Side-chain changes in a minibinder against a Microlunatus MarR family regulator

The target was a DNA-binding transcriptional regulator of the MarR family from Microlunatus.

Target sequence: MAERSNDAGDDAQDHIAYQTRRLQQVLRRTGDAALQTTGLTLAQYTVLQAIARTPDVSSAQIARDCNVSRQSLQELMRVLRSSGYVRVVEQSGKGRALPIRITPEGRKVLRKADRAVGRVEDRMIAGISEAEVARVVELLRRCARNVEAI

Starting binder sequence: SSEEAKREFRRTFRREWNDKVAEYERLREAGASPERLGAFLEDMFDFRFVMRVLFRALFGSSS

In silico complex, binder last:
Amino acid sequence: MAERSNDAGDDAQDHIAYQTRRLQQVLRRTGDAALQTTGLTLAQYTVLQAIARTPDVSSAQIARDCNVSRQSLQELMRVLRSSGYVRVVEQSGKGRALPIRITPEGRKVLRKADRAVGRVEDRMIAGISEAEVARVVELLRRCARNVEAI
Amino acid sequence: SSEEAKREFRRTFRREWNDKVAEYERLREAGASPERLGAFLEDMFDFRFVMRVLFRALFGSSS
């Protein structure tokens, strides 16, 4: 006689915690790997995207848009400039922030990176129906809310 | 509602991101090596990518 119907709560909790951690690790690794053909890190990709959206903005504004420190932005900018992906517009006058412009080579690599990142996002739910995705998402959100209510 | 859930997600992300930014600044001010700072920065952006993918799964295909 089958008596057990709901004693899987402890096992389910362990499986949920394990699978969420594994998903995060796989997404990080796959995202980094997808960008390897571009030579960009995820940080450089994020900054390059921001520069492309608002050409000729100051480095201070890009740091605010990306919500990073100005020091970390300067390090990322050094790599992007040396790679030929961005250019600082030269100004001989005074100015606290130098305008930044994406180059044609920067736009080309950004398109390649956008496609590679997009494939990762699309592959995560490939072959899973929208209804199944929504159900999993809702169940995980409920799990989080249950824990927060403690 | 869906809009409330989006705002909650964004608020939670922004709080966690700001905590990571503050920790980066503490490490820098404490004299952490360039290698340690670089690794921390890369981990911050790995987290950001994961959150971007999860947000799209939560709100991008079902609405």
């Amino acid at each position: 006689m089958a008596e057990r119907s709901n004693d899987a709560g402890d096992d389910a909790q362990d499986h949920i915690a394990y699978q969420t951690r594994r998903l995060q690790q796989v997404l990080r690794r796959t995202g980094d790997a997808a960008l390897q053909t571009t030579g960009l890190t995820l940080a450089q990709y994020t900054v390059l995207q921001a520069i492309a959206r608002t050409p000729d903005v100051s480095s201070a504004q890009i740091a605010r848009d990306c919500n990073v420190s100005r020091q970390s932005l300067q390090e990322l900018m050094r790599v992007l400039r040396s790679s030929g992906y961005v250019r600082v517009v030269e100004q001989s006058g005074k100015g606290r922030a130098l305008p930044i412009r994406i180059t044609p080579e920067g736009r080309k690599v950004l398109r390649k990176a956008d496609r590679a990142v997009g494939r990762v996002e699309d592959r995560m739910i490939a072959g899973i129906s929208e209804a199944e995705v929504a159900r999993v998402v809702e169940l995980l959100r409920r799990c989080a809310r249950n824990v927060e209510a403690i | 509602s869906s809009e409330e859930a989006k705002r909650e997600f964004r608020r939670t992300f922004r709080r966690e991101w700001n905590d990571k930014v503050a920790e980066y600044e503490r490490l820098r001010e404490a004299g952490a090596s360039p290698e340690r700072l670089g690794a921390f920065l890369e981990d911050m952006f790995d987290f950001r990518f994961v959150m971007r993918v999860l947000f799209r799964a939560l709100f991008g295909s079902s609405s």

All structures and binding changes described here were computational predictions, not measurements.

The first mutant carried V53L in the binder's second helix, where the valine rested against target L27 and E121. The resulting binder was predicted to be looser than the starting design, which remained the working design. No reliable pose emerged, so the contacts could not explain the cost of this modest increase in size.

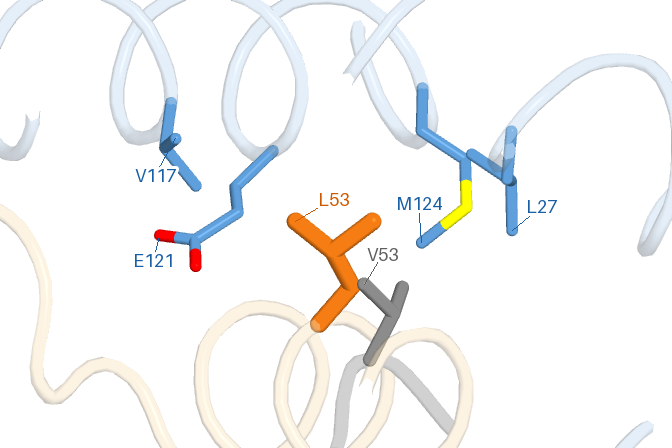
V53L near target L27, V117, E121 and M124, with the old side chain gray, the new one orange and target residues blue. These views use one predicted model apiece and draw its polar contacts as dashes; the text counts only contacts that most of the models share.

V53L was next paired with M51Q, which replaced a second-helix methionine lacking any steady target contact. Predicted binding improved, and this became the working design. Q51 hydrogen-bonded to target Q24, while L53 lay against target L27, V117, V120 and E121. Since V53L alone had been unfavorable, M51Q made the difference, perhaps by anchoring the helix so that the leucine could settle.

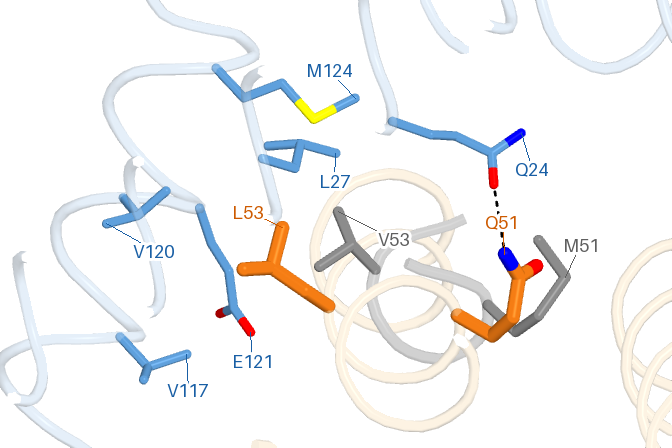
M51Q and V53L with target Q24, L27, V117, V120, E121 and M124.

S1D altered the binder's N-terminal residue, which grazed target R141, and L58Q replaced a second-helix leucine lying against target V137. Together they appeared highly unfavorable to predicted binding. The complex could not be modelled with confidence. A polar amide would be a poor partner for valine, although the two changes were not separated.

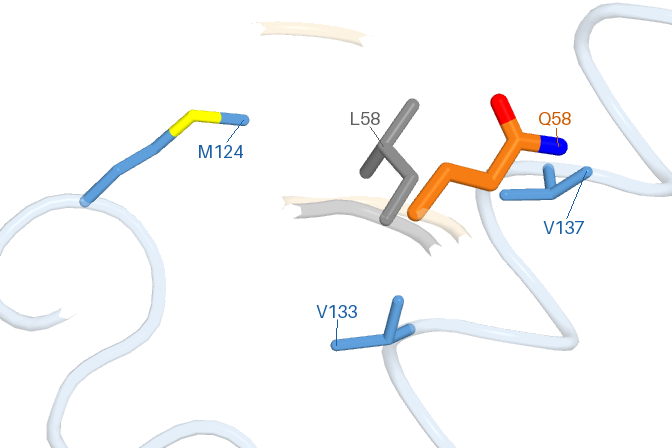
L58Q laid onto the earlier design's pose, near target M124, V133 and V137.

L53R and L58F changed the binder leucines touching, respectively, the target's L27, V117, V120 and E121 cluster and its V137. The pair seemed to hurt computed binding, and no dependable pose was found. Arginine might have paired with E121, but it also brought charge to a mostly nonpolar patch, and phenylalanine may have been too bulky.

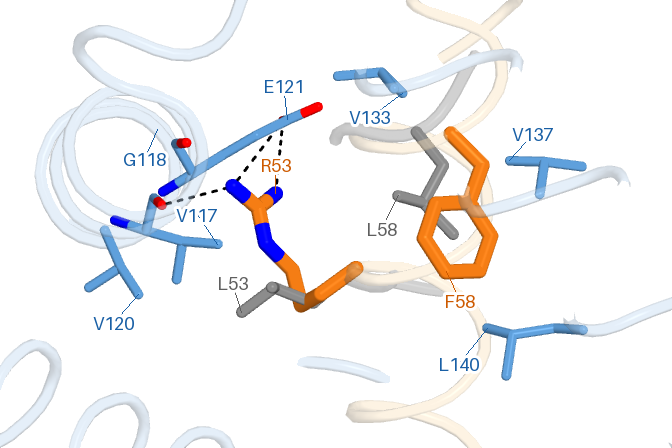
L53R and L58F with target V117, V120, E121, V133, V137 and L140.

E4D shortened a first-helix glutamate that brushed target R141, and F49Y added a hydroxyl to a second-helix ring seated among target G31, L42, Y45 and V117. This mutant was predicted to engage the target far less strongly than the working design. Its placement was uncertain. The hydroxyl may have found neither room nor a partner in that pocket, though E4D could have contributed.

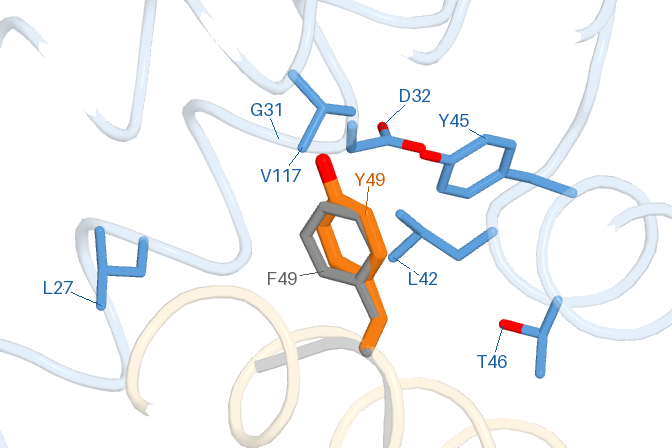
F49Y laid onto the earlier design's pose, among target L27, G31, L42, Y45 and V117.

D46A removed a second-helix carboxylate that lay against target R28 and formed a salt bridge with it. The resulting binder was predicted to be much tighter and became the working design. A46 still touched target R28, binder N18 gained a hydrogen bond to target N67, and binder E42 and L54 gained contacts with target T41 and L23. In the starting model, the aspartate had also been close to the like-charged target D32. Repulsion and the cost of stripping water from a charge probably outweighed the salt bridge.

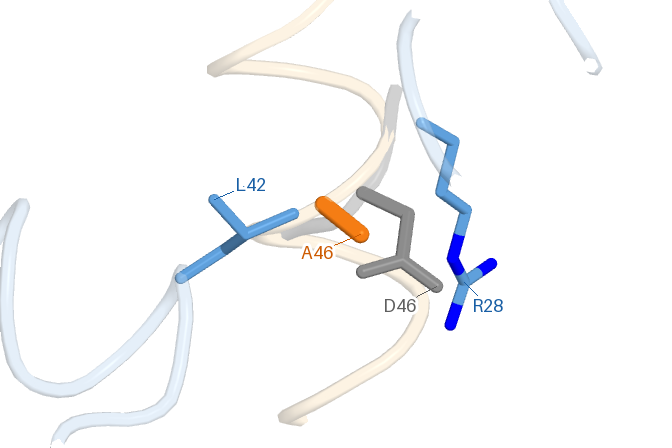
D46A with target R28 and L42.

The next mutant combined A5V in the first helix with L41P, D43E and F45M in the second. Binder A5 had touched target R141, L41 had touched S72 and L76, D43 had paired with R28, and F45 had spanned A43, T46, V47, C66 and L76. Predicted binding became much worse, with no credible pose. Proline probably disturbed the helix and methionine lacked the ring's broad surface, but neither could be blamed alone.

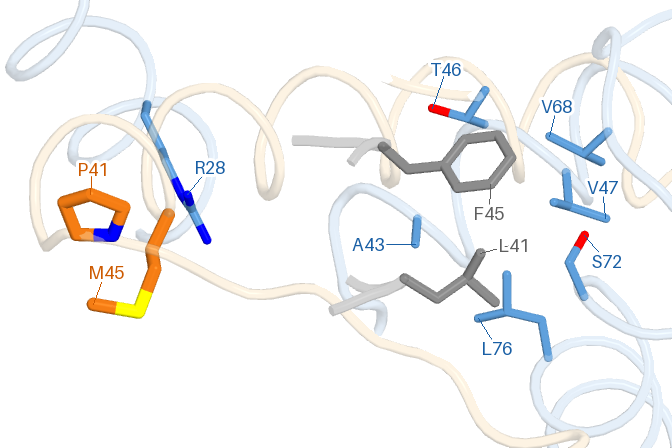
F45M and L41P laid onto the earlier design's pose, near target A43, T46, V47, V68, S72 and L76.

A5S and D43S put serines in place of the binder's alanine against target R141 and its aspartate bridging to target R28. In the model, the combination appeared unfavorable to binding. S5 hydrogen-bonded to R141, but S43 scarcely reached R28, and binder L53 lost contact with target L27. The new hydrogen bond apparently did not repay these losses.

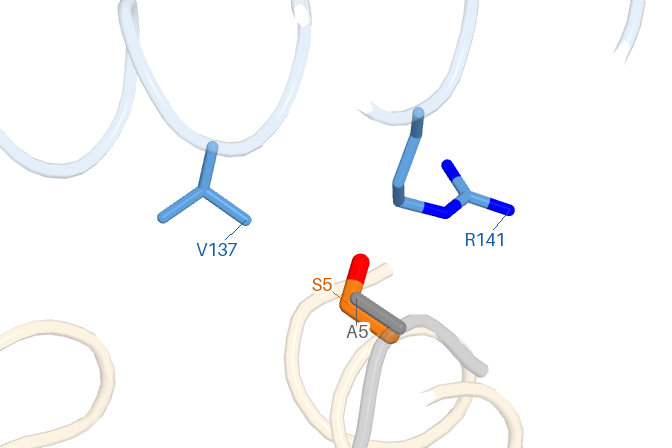
A5S with target V137 and R141.

L53Q and L54Y replaced neighboring binder leucines, the former against target L27 and the latter against target L23, Q24, L27 and M124. These changes seemed to hurt predicted binding badly. The model gave no trustworthy arrangement. Added polarity at 53 and a large ring at 54 were both plausible mismatches for this largely aliphatic surface.

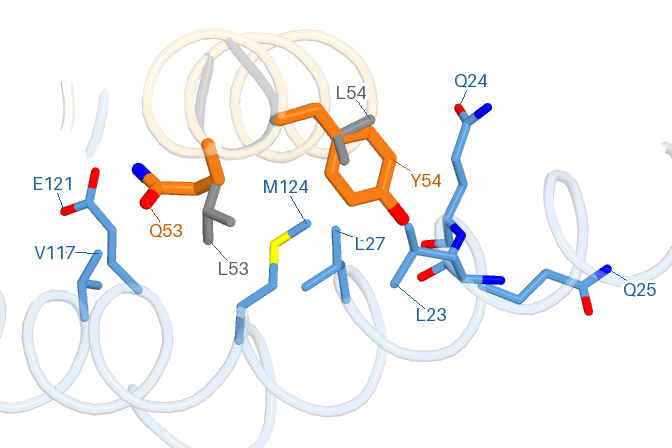
L53Q and L54Y laid onto the earlier design's pose, near target L23, Q24, L27, V117, E121 and M124.

In the first helix, E8Q neutralized a glutamate salt-bridged to target R141, and R28H replaced the binder's own R28, which only skimmed target Q71. The mutant engaged the target less strongly in the prediction. H28 rested on Q71 and hydrogen-bonded to it, but Q8 hardly met R141, and binder L54 left target M124. The lost charge pair may have mattered more than the added bond.

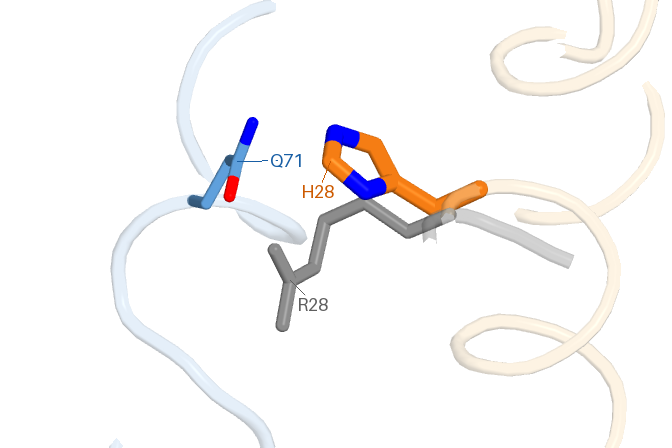
R28H with target Q71.

L41Q and R48L both lay in the second helix, where the leucine had covered target S72 and L76 and the arginine had touched target C66 and hydrogen-bonded to its backbone. The resulting binder was predicted to be far looser. Q41 bonded to the S72 backbone but no longer covered L76, L48 touched target T46, and binder L54 lost target L23. Giving up nonpolar packing at 41 was a possible cause, inseparable here from the change at 48.

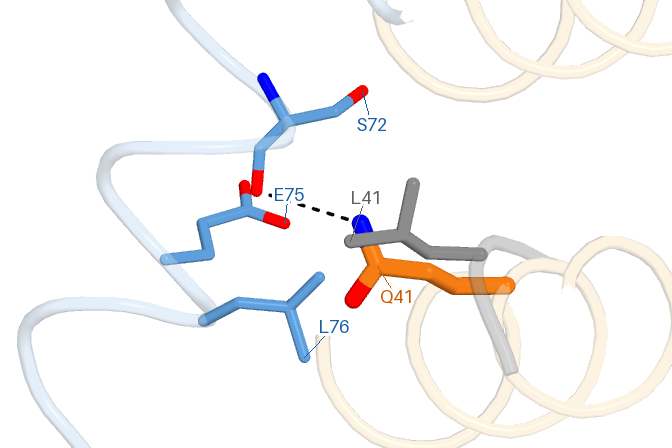
L41Q with target S72, E75 and L76.

Y24D replaced a first-helix tyrosine resting on target S72, and F49V shrank the binder ring lodged among target G31, L42, Y45 and V117. Computed binding fell sharply, and no pose was convincing. Valine would probably leave that pocket underfilled. Together with F49Y, this hinted at a close fit for phenylalanine, though each mutant carried a second change.

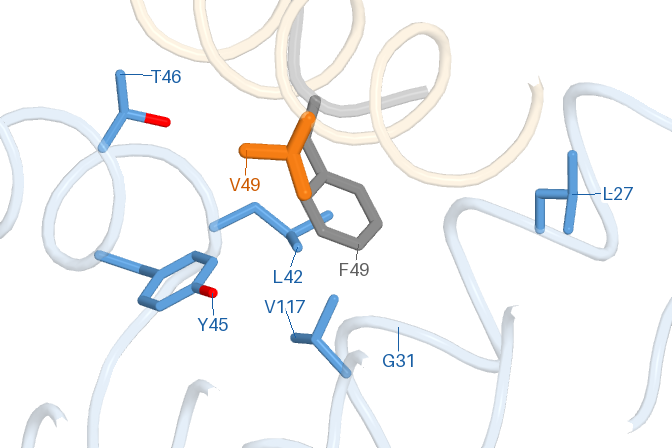
F49V among target L27, G31, L42, Y45, T46 and V117.

G38H added a side chain at a second-helix position without steady target contact, and R48M replaced the arginine bonded to the target C66 backbone. The pair appeared favorable to predicted binding and was carried forward. H38 lay against target E75 and L76, M48 touched target T46, and binder L41 gained target L73, although binder W17 and E25 lost contacts with the target's N67–S69 loop. The added packing likely compensated, and the arginine's hydrogen bond was evidently dispensable.

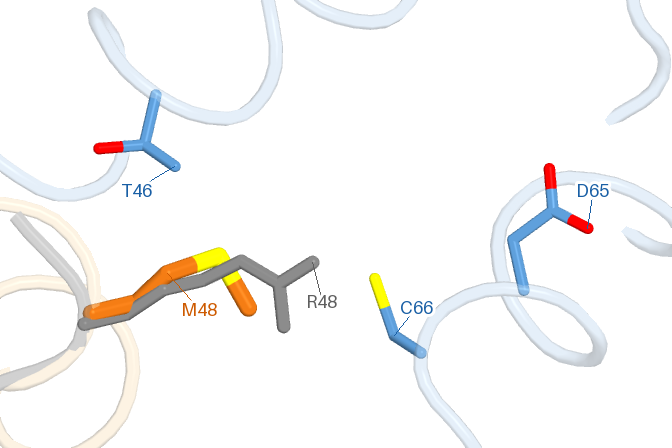
R48M with target T46, D65 and C66.

W17Q replaced a first-helix tryptophan hydrogen-bonded to the target C66 backbone, and H38Y enlarged the binder ring against target E75 and L76. The changes seemed to hurt greatly in the binding prediction. Y38 kept the same partners, Q17 touched target N67 without the old hydrogen bond, and binder L41 lost target L73. Other contacts were gained, including a hydrogen bond from binder E25 to target S69, so the contacts did not readily explain so large a drop.

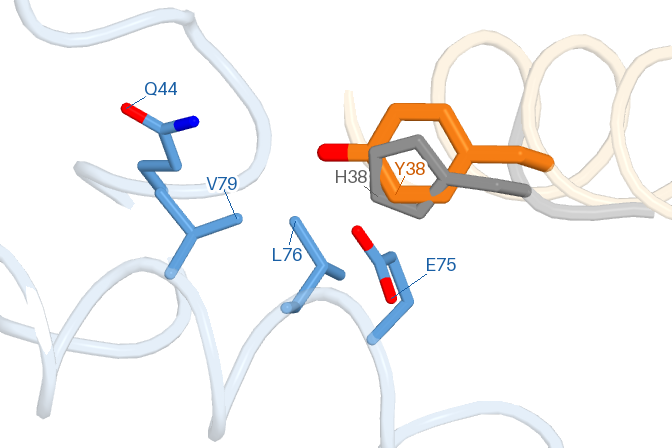
H38Y with target Q44, E75, L76 and V79.

E29R in the first helix, A57V in the second, and S61E and S62D in the tail were tried together. Of the old residues, only A57 had a steady contact, with target M124. The mutant was predicted to engage the target more strongly and became the working design. V57 reached target E121, M124 and I125, D62 grazed target R53, and R29 and E61 made no steady contact. Fuller packing by valine was the most visible explanation, but longer-range charge effects could also have helped.

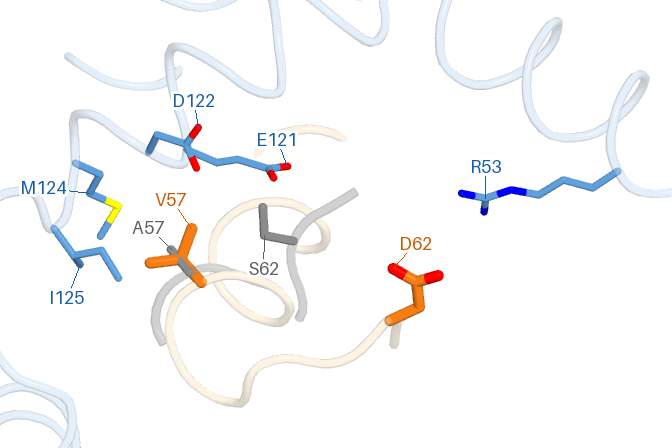
A57V and S62D with target R53, E121, M124 and I125.

R52Q removed a second-helix positive charge close to target R53, and D62N neutralized the tail aspartate grazing that same residue. The resulting binder was predicted to be about as tight as the working design, which was retained. Q52 lightly touched target T46 and Q49, N62 had no steady partner, and binder R56 lost packing against target E121. Relieved repulsion may have been offset by these small losses.

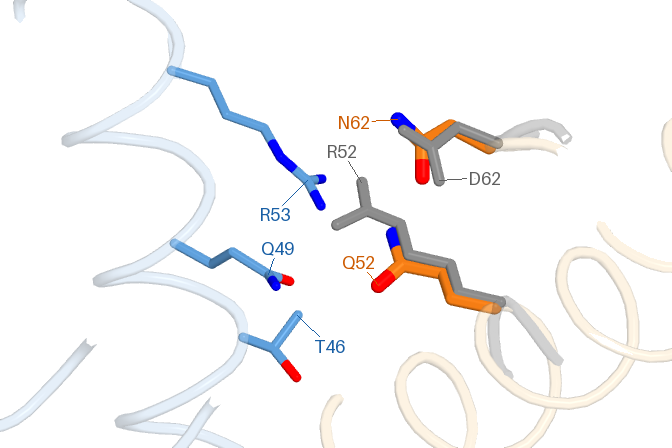
R52Q and D62N with target T46, Q49 and R53.

E8K, E25D, E42Q and R56Q altered charged residues across both helices. Binder E8 and R56 had formed salt bridges with target R141 and E121, respectively, with R56 also near target R53. Binder E25 had brushed target S69, and E42 had hydrogen-bonded to target T41 and touched A43. Predicted binding worsened markedly, leaving no reliable pose. Removing both salt bridges and setting lysine opposite R141 offered a plausible combined cause.

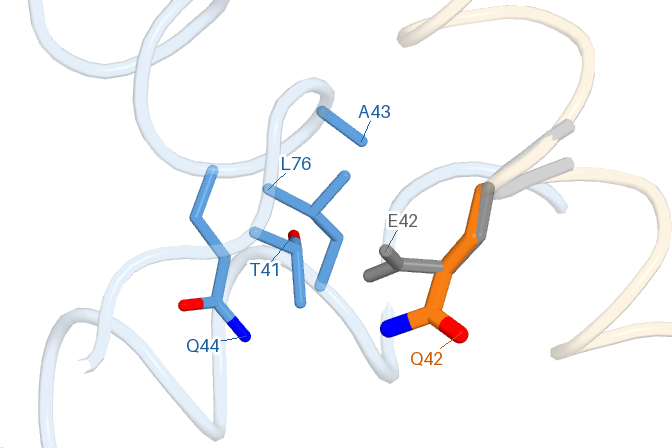
E42Q laid onto the earlier design's pose, near target T41, A43, Q44 and L76.

V50N replaced a second-helix valine nestled against target Q24, L27 and R28. Placed in the working design, it appeared unfavorable to computed binding. N50 retained only the R28 contact, and binder L54 lost target Q24. Asparagine is similar in size but polar, so the site probably needed a nonpolar surface against L27 and the carbon portions of its neighbors.

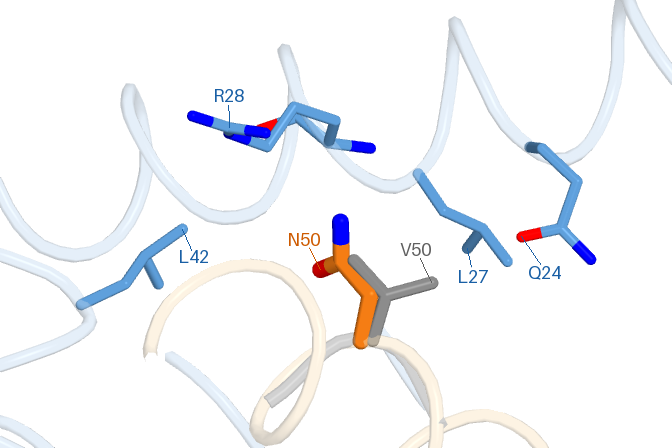
V50N with target Q24, L27, R28 and L42.

V21Q changed a first-helix valine skimming target N67 and V68, alongside H38N, V50W and L53I in the second helix. Binder H38 had touched target E75 and L76, V50 had touched Q24, L27 and R28, and L53 had touched L27 and E121. The set seemed to hurt predicted binding severely, and no confident placement was obtained. Tryptophan may have overcrowded the valine's site, although its effect was not isolated.

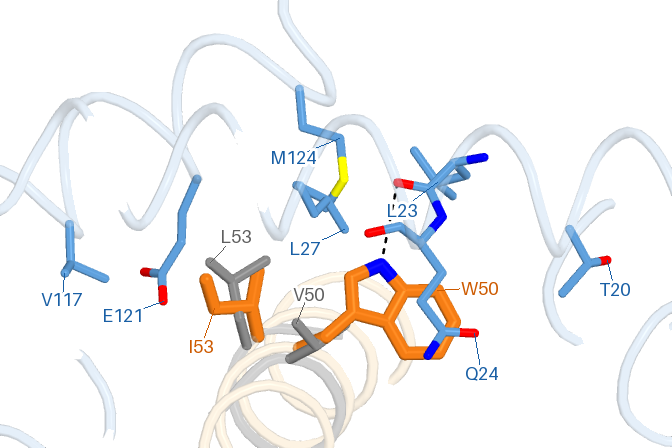
V50W and L53I with target L23, Q24, L27, V117, E121 and M124.

The best design overall carried E29R, G38H, D46A, R48M, M51Q, V53L, A57V, S61E and S62D. It was predicted to bind far better than the starting design, with a confidently modelled interface.

Final binder sequence: SSEEAKREFRRTFRREWNDKVAEYERLRRAGASPERLHAFLEDMFAFMFVQRLLFRVLFGEDS

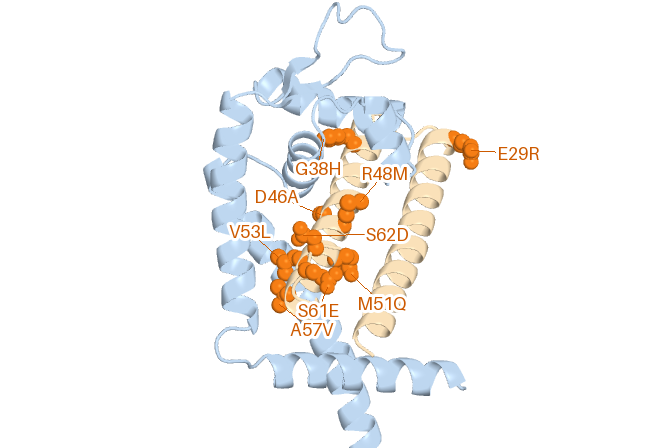
The final complex, with the target pale blue, the binder pale orange and side chains differing from the start as orange spheres.

For this target, the predictions favored a closely fitted, mostly nonpolar face on the binder's second helix. Binder L41 and F45 covered the target surface around A43, V47, C66 and L73, and F49 filled the pocket at G31, L42, Y45 and V117. Aliphatic side chains at binder 50, 53, 54, 57 and 58 followed target L27, M124, I125 and V137, while H38 and M48 extended the packing. The clearest single preferences were alanine over aspartate at 46 and valine over asparagine at 50.

Around this face, the predictions favored binder Q51 hydrogen-bonded to target Q24, with leucine at 53 favorable only in its company. They also favored keeping the salt bridges from binder E8, D43 and R56 to target R141, R28 and E121, respectively, and the hydrogen bonds from binder W17 and E42 to target C66 and T41. Things to avoid were polar or oversized replacements in the nonpolar face, altering F49, proline within the helix and loss of those charge pairs, though most of this evidence came from mutants with several changes.